The target was a transporter from Nitrosomonadales: MKRCKLTFGFSMLMSALYMSEALAGSADYVYTPMVEQGEKEIDFKFGTAKLQDGSRQNVTSLGFGYGVNDFWFTEVYLKRESEAGEGLTIAEWENKFQLTETGKYPIEIGLITEFEAPTSNNNEPYEFKFGPLFQTEFGKLQLNANVLFERKFGPNDADESRFTEMGYQWQAKYRLQPSFELGLQGMGEMGQWNDWTSTSEQTHRFGPAVFGKVSVGNKQAIKYNAALLFGVSDAAPNNTFRMQVEYEF

The starting binder was a nanobody, numbered sequentially along its chain: QVQLVETGGGLVQPGGSLRLSCTASGFTIQFPVMRWVRQAPGKGLEWLSGIRGYEGRTTYADSVKGRFTISRDNAKNTLYLQMNSLQPDDTAVYFCAAFSGELSLESLEISFFEYWGQGTQVTVSS

Predicted starting complex, target first:
Amino acid sequence: MKRCKLTFGFSMLMSALYMSEALAGSADYVYTPMVEQGEKEIDFKFGTAKLQDGSRQNVTSLGFGYGVNDFWFTEVYLKRESEAGEGLTIAEWENKFQLTETGKYPIEIGLITEFEAPTSNNNEPYEFKFGPLFQTEFGKLQLNANVLFERKFGPNDADESRFTEMGYQWQAKYRLQPSFELGLQGMGEMGQWNDWTSTSEQTHRFGPAVFGKVSVGNKQAIKYNAALLFGVSDAAPNNTFRMQVEYEF
Amino acid sequence: QVQLVETGGGLVQPGGSLRLSCTASGFTIQFPVMRWVRQAPGKGLEWLSGIRGYEGRTTYADSVKGRFTISRDNAKNTLYLQMNSLQPDDTAVYFCAAFSGELSLESLEISFFEYWGQGTQVTVSS
């Protein structure tokens, strides 16, 4: 009786820990609220993180995006996550909505929504993410802050307690010149949105970032950003390298 | 000391055109949110157009879309409003405005400031 309960609880704990690590993707980027109608893009992302257990998570994604109108940008990705010799392929549908007319208010506000579905033979849950996006500017300094909510659902029900989790993103970017900008980024996860986990179980990381946009033709540009993020909490990955390159046409 | 000075107002006939200028001193117009606002006689402020940041994205109120064009010359630190097909109900005082902010890391405070020019009168009359 007691042994069966202990075994069951141990299995659920291992499952929960594994799912939490999958949620903290190494290639995550800081969302911004701005949308441009008719913009098409090919989006490449890569991230690699050294986790607290000494293993390394790698994430690669390729996406295609389109600006549907003045306030809506939609994008689909195929994403590959790998950790400790195990891999998961995910299809992702991301939508960005700009809620403010550009330049009408001192703060730009947007909304991100993201649906993820595993497409490999793994029995992993679906995932929905959403949250408000904020951007403002002080001289050459651009600031972004986002609050994100995430919930798992669907076929793998081994863990009865599925919660809406809360996280954040921020960045500060100094606009030196269009092709090269310097900044800082930070990201964190606090656990359940209405019952934050202990500080030692939260993930918080931040570090230096670079950004740029280079015109390569009529209506064609390459945008990039990259960051080195260092864990500043017990559960955070020790170090994370992430990058994103977008071809806009 | 931040200053915005509008010029280019005046009297114009219906259907005419006018270009307003707003010269800034004490800050660079390339980065803040810059906008045009008008106040018709006996009415409140009406936002007309804005231009944001480094990329220079522009937005227009429906009442002026297609007739007015916002632009800037960063070398001259000057914001422009080109007004075409003017009608009598476009008669107003036109203001140039900027949103700017201050971040204090010591007090952990964010303050937003709104800077306004003196306004320039535009009158559309036969």

Every structure and binding outcome described here came from computation rather than measurement.

## Mutant 1: I110F

The CDR3 replacement I110F left the modelled interface about as good as before. Both isoleucine and phenylalanine rested against target F138, so the aromatic ring found no additional partner. The starting design remained the template, the best design so far and the basis for the next mutant.

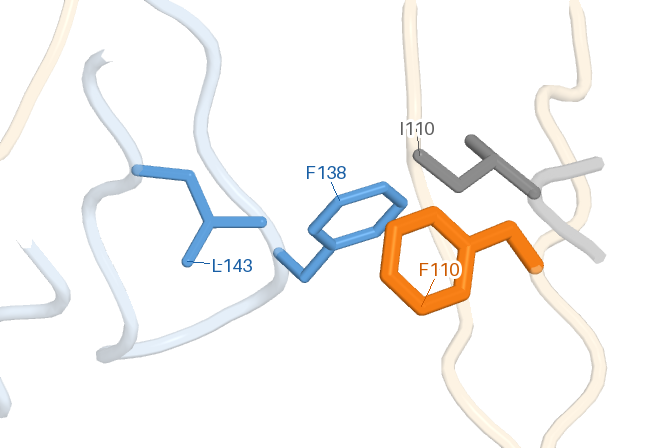
I110F is shown near target F138 and L143, with the old side chain in gray, the new one in orange and target residues in blue. Only one of the repeated predictions is pictured each time, with dashes for its possible hydrogen bonds; the description keeps to bonds found in a majority of the models.

## Mutant 2: T28S and F112W

With T28S in CDR1 and F112W in CDR3, the modelled interface improved greatly. Binder position 28 made no lasting target contact in either form. Binder F112 had lain against target P106, I107 and F138; tryptophan kept the first two and traded F138 for T136, with which it formed a hydrogen bond. Elsewhere, binder E55 gained a salt bridge to target K213.

An aromatic side chain able to donate a hydrogen bond plausibly suited this partly polar patch, although neither replacement was tested alone. Both were carried into the template.

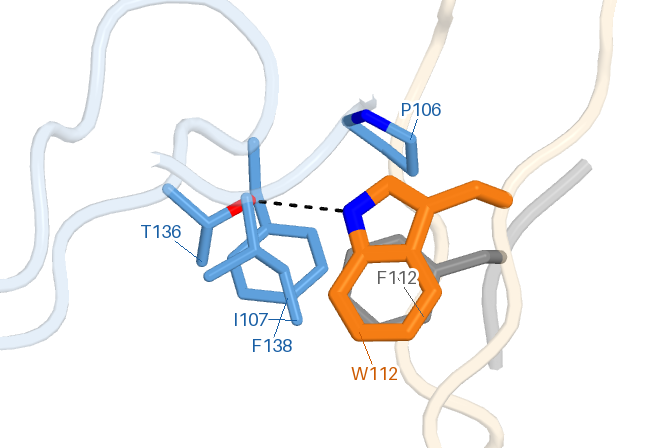
F112W is shown among target P106, I107, T136 and F138.

## Mutant 3: F31Q and R52F

The calculation strongly disfavored F31Q in CDR1 combined with R52F in CDR2. Binder F31 had leaned on target G139, K140 and R175, whereas glutamine held no stable contact. Binder R52 had formed salt bridges with target E108 and E137 and hydrogen bonds to the backbone of target Y105 and P106. Phenylalanine could supply neither interaction and instead touched target M34, T102 and G103. The nanobody also shifted on the target. Either replacement could have been responsible, and neither was kept.

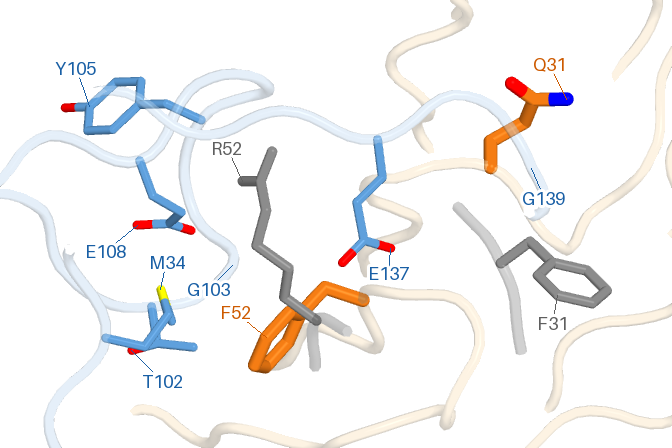
R52F and F31Q appear with target residues including M34, E108, E137 and G139.

## Mutant 4: G50L and R57I

Together, the CDR2 replacements G50L and R57I were expected to reduce affinity sharply. In the template, binder G50 just grazed target T102 and G103, while binder R57 hydrogen-bonded to the backbone of target M34 and V35. The mutant could not be placed reliably, so its contacts were unknown. Leucine may have crowded a space suited to glycine, and isoleucine lacked arginine's side-chain hydrogen-bond donors. The template was unchanged.

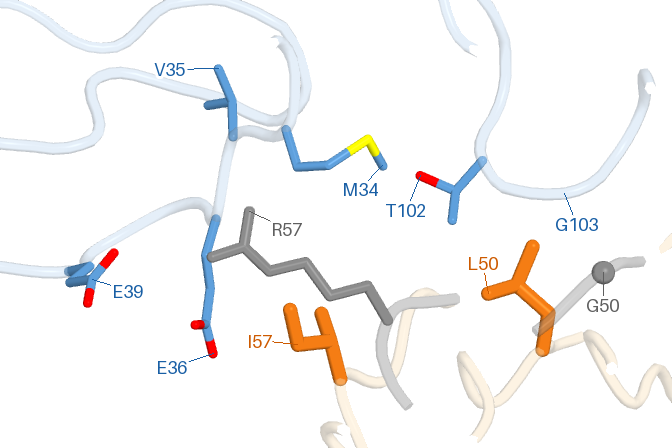
R57I and G50L are drawn with target M34, V35, E36, E39, T102 and G103.

## Mutant 5: F99E

The modelled interface deteriorated severely with F99E in CDR3, and the replacement was discarded. The phenylalanine ring had sat against target Y105 and P106, but no dependable binding arrangement emerged with glutamate. A likely reason was that these two target rings offered a nonpolar surface, with little to repay the cost of stripping water from a charged group.

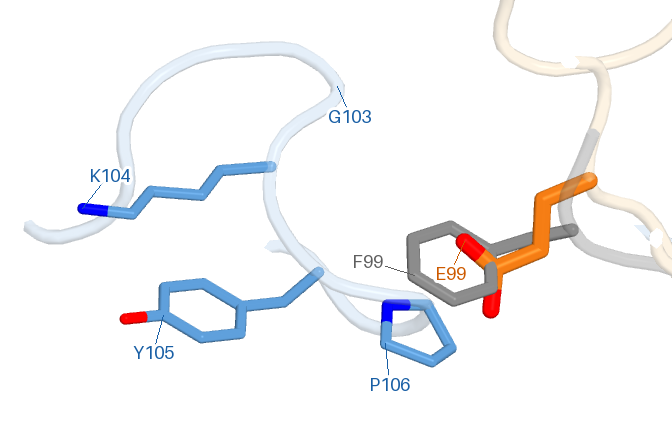
F99E is shown beside target G103, K104, Y105 and P106.

## Mutant 6: R52Y

On its own, R52Y in CDR2 was strongly disfavored. Tyrosine hydrogen-bonded to target Q135 and E137, but arginine's salt bridges to target E108 and E137 disappeared, along with its bonds to the target backbone. Binder E55 also lost its salt bridges to target K213 and K223. Neutral hydrogen bonds apparently could not substitute for a positive charge between two acidic residues, and the template kept R52.

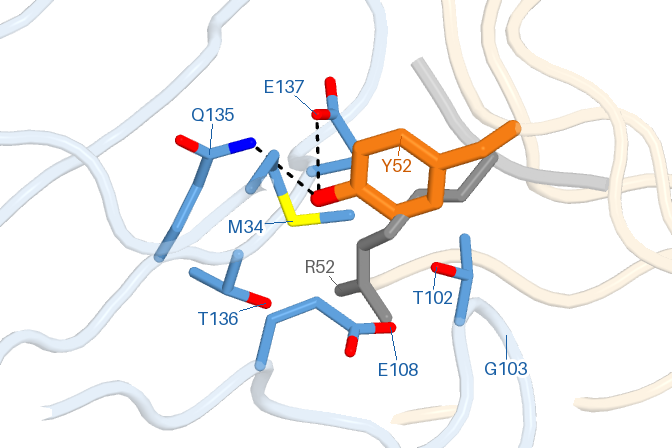
R52Y appears with target residues including M34, E108, Q135 and E137.

## Mutant 7: W112Y

W112Y in CDR3 was expected to enhance affinity, and this mutant became the template. Tyrosine preserved the contacts with target P106 and I107 and the hydrogen bond to target T136, while restoring contact with target F138. It thus seemed to combine the packing of phenylalanine with the hydrogen bonding of tryptophan. Farther away, binder W47 and G50 gained hydrogen bonds to the backbone of target T102.

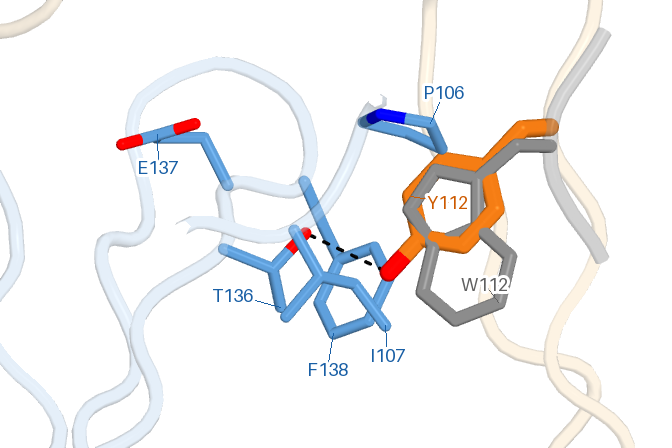
W112Y is shown among target P106, I107, T136, E137 and F138.

## Mutant 8: F31G and L103W

Pairing F31G in CDR1 with L103W in CDR3 made the modelled interface much worse. Glycine retained the hydrogen bond from the binder backbone to target R175, but had no side chain to cover target G139, K140 and R175. Binder L103 had touched target F138, whereas the bulkier tryptophan found no consistent partner. Packing was therefore lost at both sites, and their shares of the decline could not be separated. Both replacements were dropped.

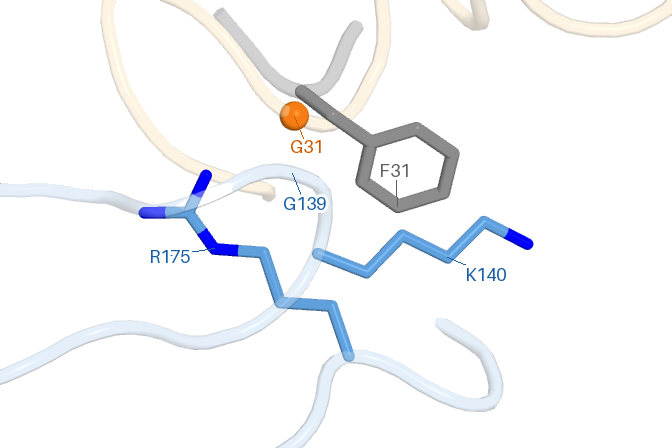
F31G is drawn beside target G139, K140 and R175.

## Mutant 9: F31Y

Predicted affinity fell with F31Y in CDR1, so the template retained phenylalanine. Tyrosine made the same contacts with target G139, K140 and R175, and its hydroxyl gained no bond to the target. The local contacts did not explain the decline. Elsewhere, binder E55 lost its salt bridge to target K213 and binder R57 its hydrogen bond to the backbone of target M34, which suggested an indirect effect.

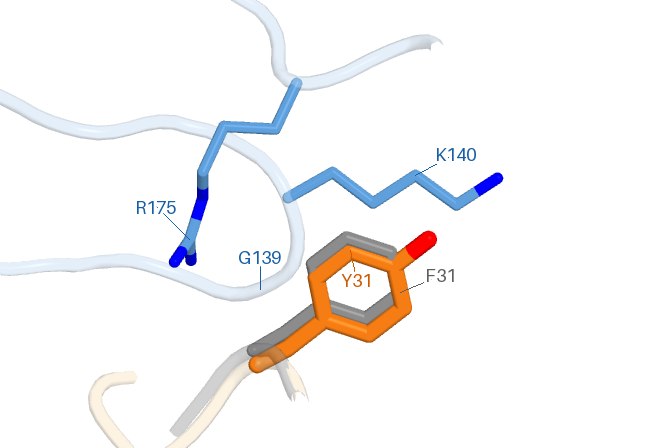
F31Y is shown with target G139, K140 and R175.

## Mutant 10: R52F and E55Q

The CDR2 pair R52F and E55Q was heavily disfavored by the calculation and was not retained. In the template, binder R52 paired with target E108 and E137, and binder E55 with target K213 and K223. The mutant removed both charges and gave no trustworthy model of the complex. Lost charge pairing was a plausible cause, in line with R52Y, but the contribution of E55Q remained unknown.

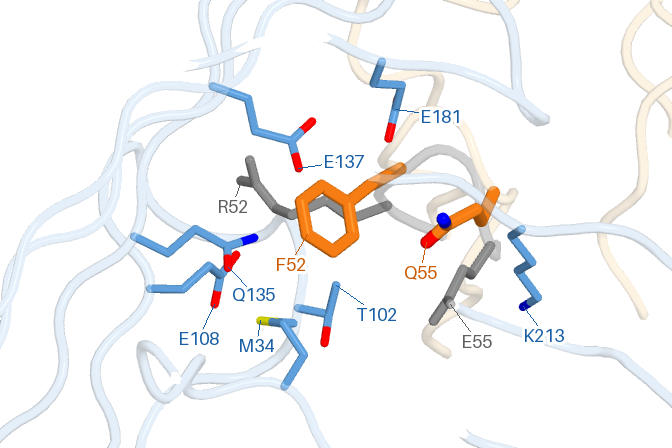
R52F and E55Q appear with target residues including E108, E137, E181 and K213.

## Mutant 11: E55V and F99Y

A large drop in predicted affinity followed E55V in CDR2 with F99Y in CDR3. Valine still touched target K213 but could not form glutamate's salt bridges to target K213 and K223. Tyrosine stayed against target Y105 and P106 and added a hydrogen bond to the backbone of target K104. The missing salt bridges may have outweighed that bond, or the tyrosine may itself have been costly. The template stayed as it was.

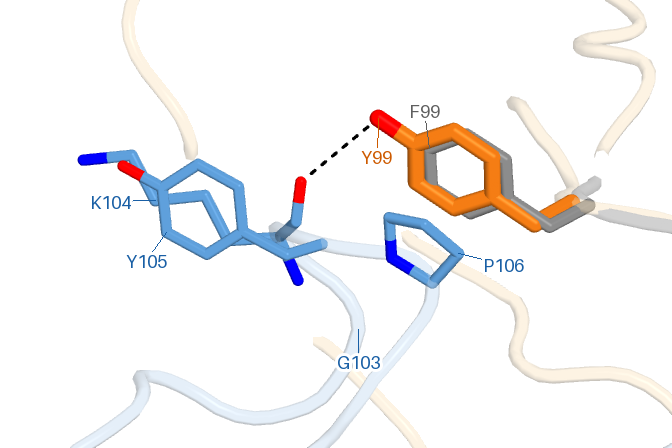
F99Y is drawn alongside target G103, K104, Y105 and P106.

## Mutant 12: Y112F and E114D

The modelled interface deteriorated with Y112F and E114D, both in CDR3, and neither was adopted. Binder position 114 had no persistent target contact with either side chain. Phenylalanine at 112 still met target P106 and F138 but lost the contact with target I107 and the hydrogen bond to target T136. This supported a role for the tyrosine hydroxyl, although an effect of E114D could not be excluded.

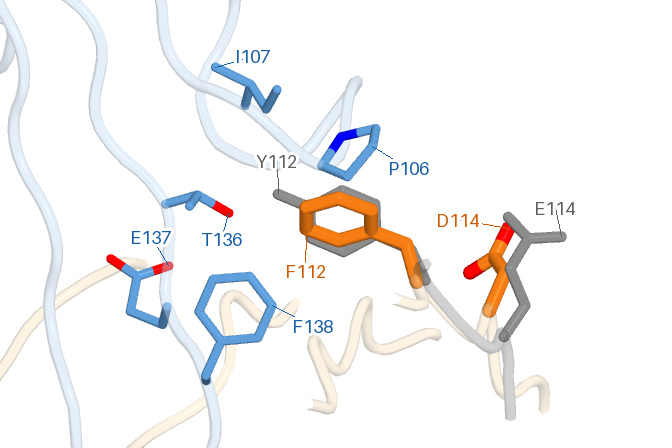
Y112F and E114D are shown with target P106, I107, T136, E137 and F138.

## Mutant 13: V33I

V33I in CDR1 was expected to reduce affinity greatly. Valine had touched target G103, and isoleucine reached target P106 as well. However, binder W47 and G50 lost their hydrogen bonds to the backbone of target T102. One extra methylene group may have been enough to disturb the fit against this target loop, despite the added contact. The template kept valine.

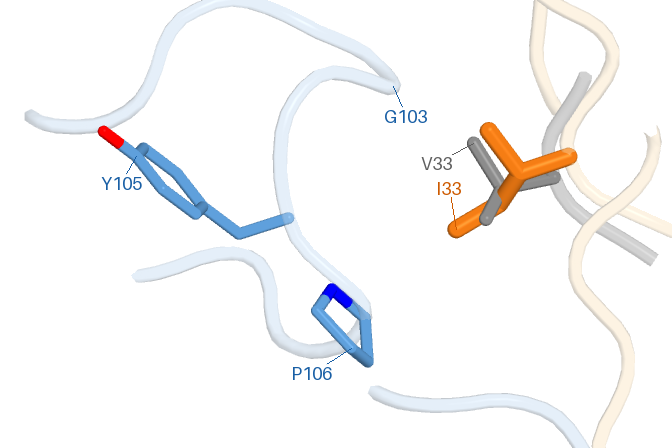
V33I appears near target G103, Y105 and P106.

## Mutant 14: E55G and F99Y

The calculation strongly disfavored E55G in CDR2 together with F99Y in CDR3. Glycine only brushed target K213, and both lysine salt bridges vanished. Tyrosine remained against target Y105 and P106, this time without a bond to target K104. The nanobody moved, losing hydrogen bonds to the backbone of target T102 and Y105. Because F99Y was only ever tested alongside loss of binder E55, its own effect stayed unresolved. Neither replacement entered the template.

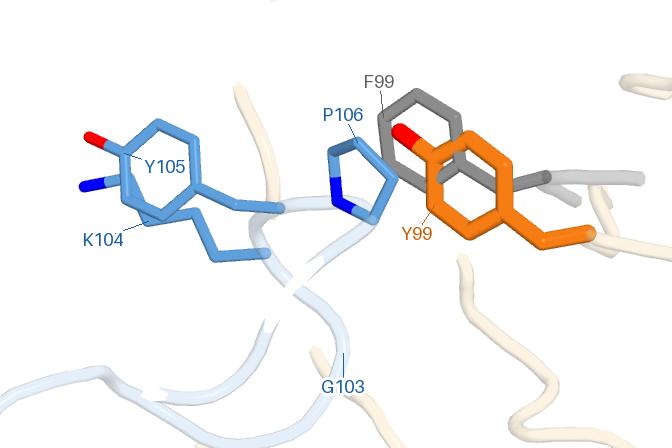
F99Y is shown next to target G103, K104, Y105 and P106.

## What the predictions favored

The best design overall was mutant 7: QVQLVETGGGLVQPGGSLRLSCTASGFSIQFPVMRWVRQAPGKGLEWLSGIRGYEGRTTYADSVKGRFTISRDNAKNTLYLQMNSLQPDDTAVYFCAAFSGELSLESLEISYFEYWGQGTQVTVSS

It differed from the start by T28S and F112Y, and its modelled interface was much improved and confidently predicted.

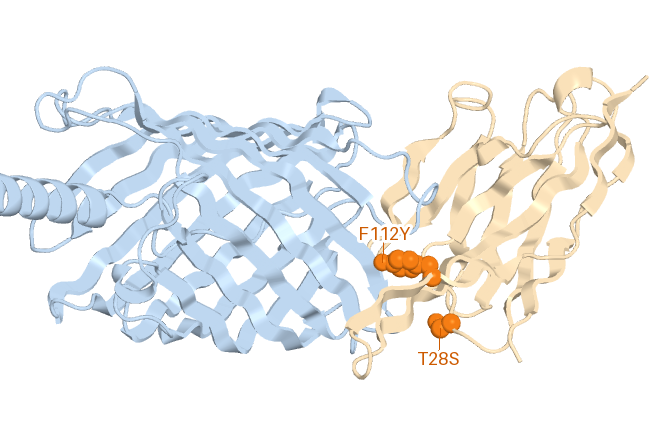
The whole final complex is shown with the target in pale blue, the binder in pale orange and the side chains that differ from the start as orange spheres.

At binder position 112, the predictions favored an aromatic side chain able to hydrogen-bond to target T136, with tyrosine the best of those tried. They also favored keeping phenylalanine at 31, against target G139, K140 and R175, and at 99, against target Y105 and P106. Binder L103 and I110 supplied nonpolar contact with target F138, and position 110 accepted phenylalanine about equally well.

In CDR2, the favored pattern was complementary charge. The clearest case was binder R52 between target E108 and E137. Paired replacements gave less direct support for binder E55, facing target K213 and K223, and binder R57, which formed salt bridges with target E36 and E39 in the final model.

The predictions argued against neutralizing those charges, putting an acid at binder position 99, or removing or hydroxylating the ring at 31. They also favored avoiding extra bulk at binder V33, and possibly G50, where small residues lay close to the target loop around T102 and G103.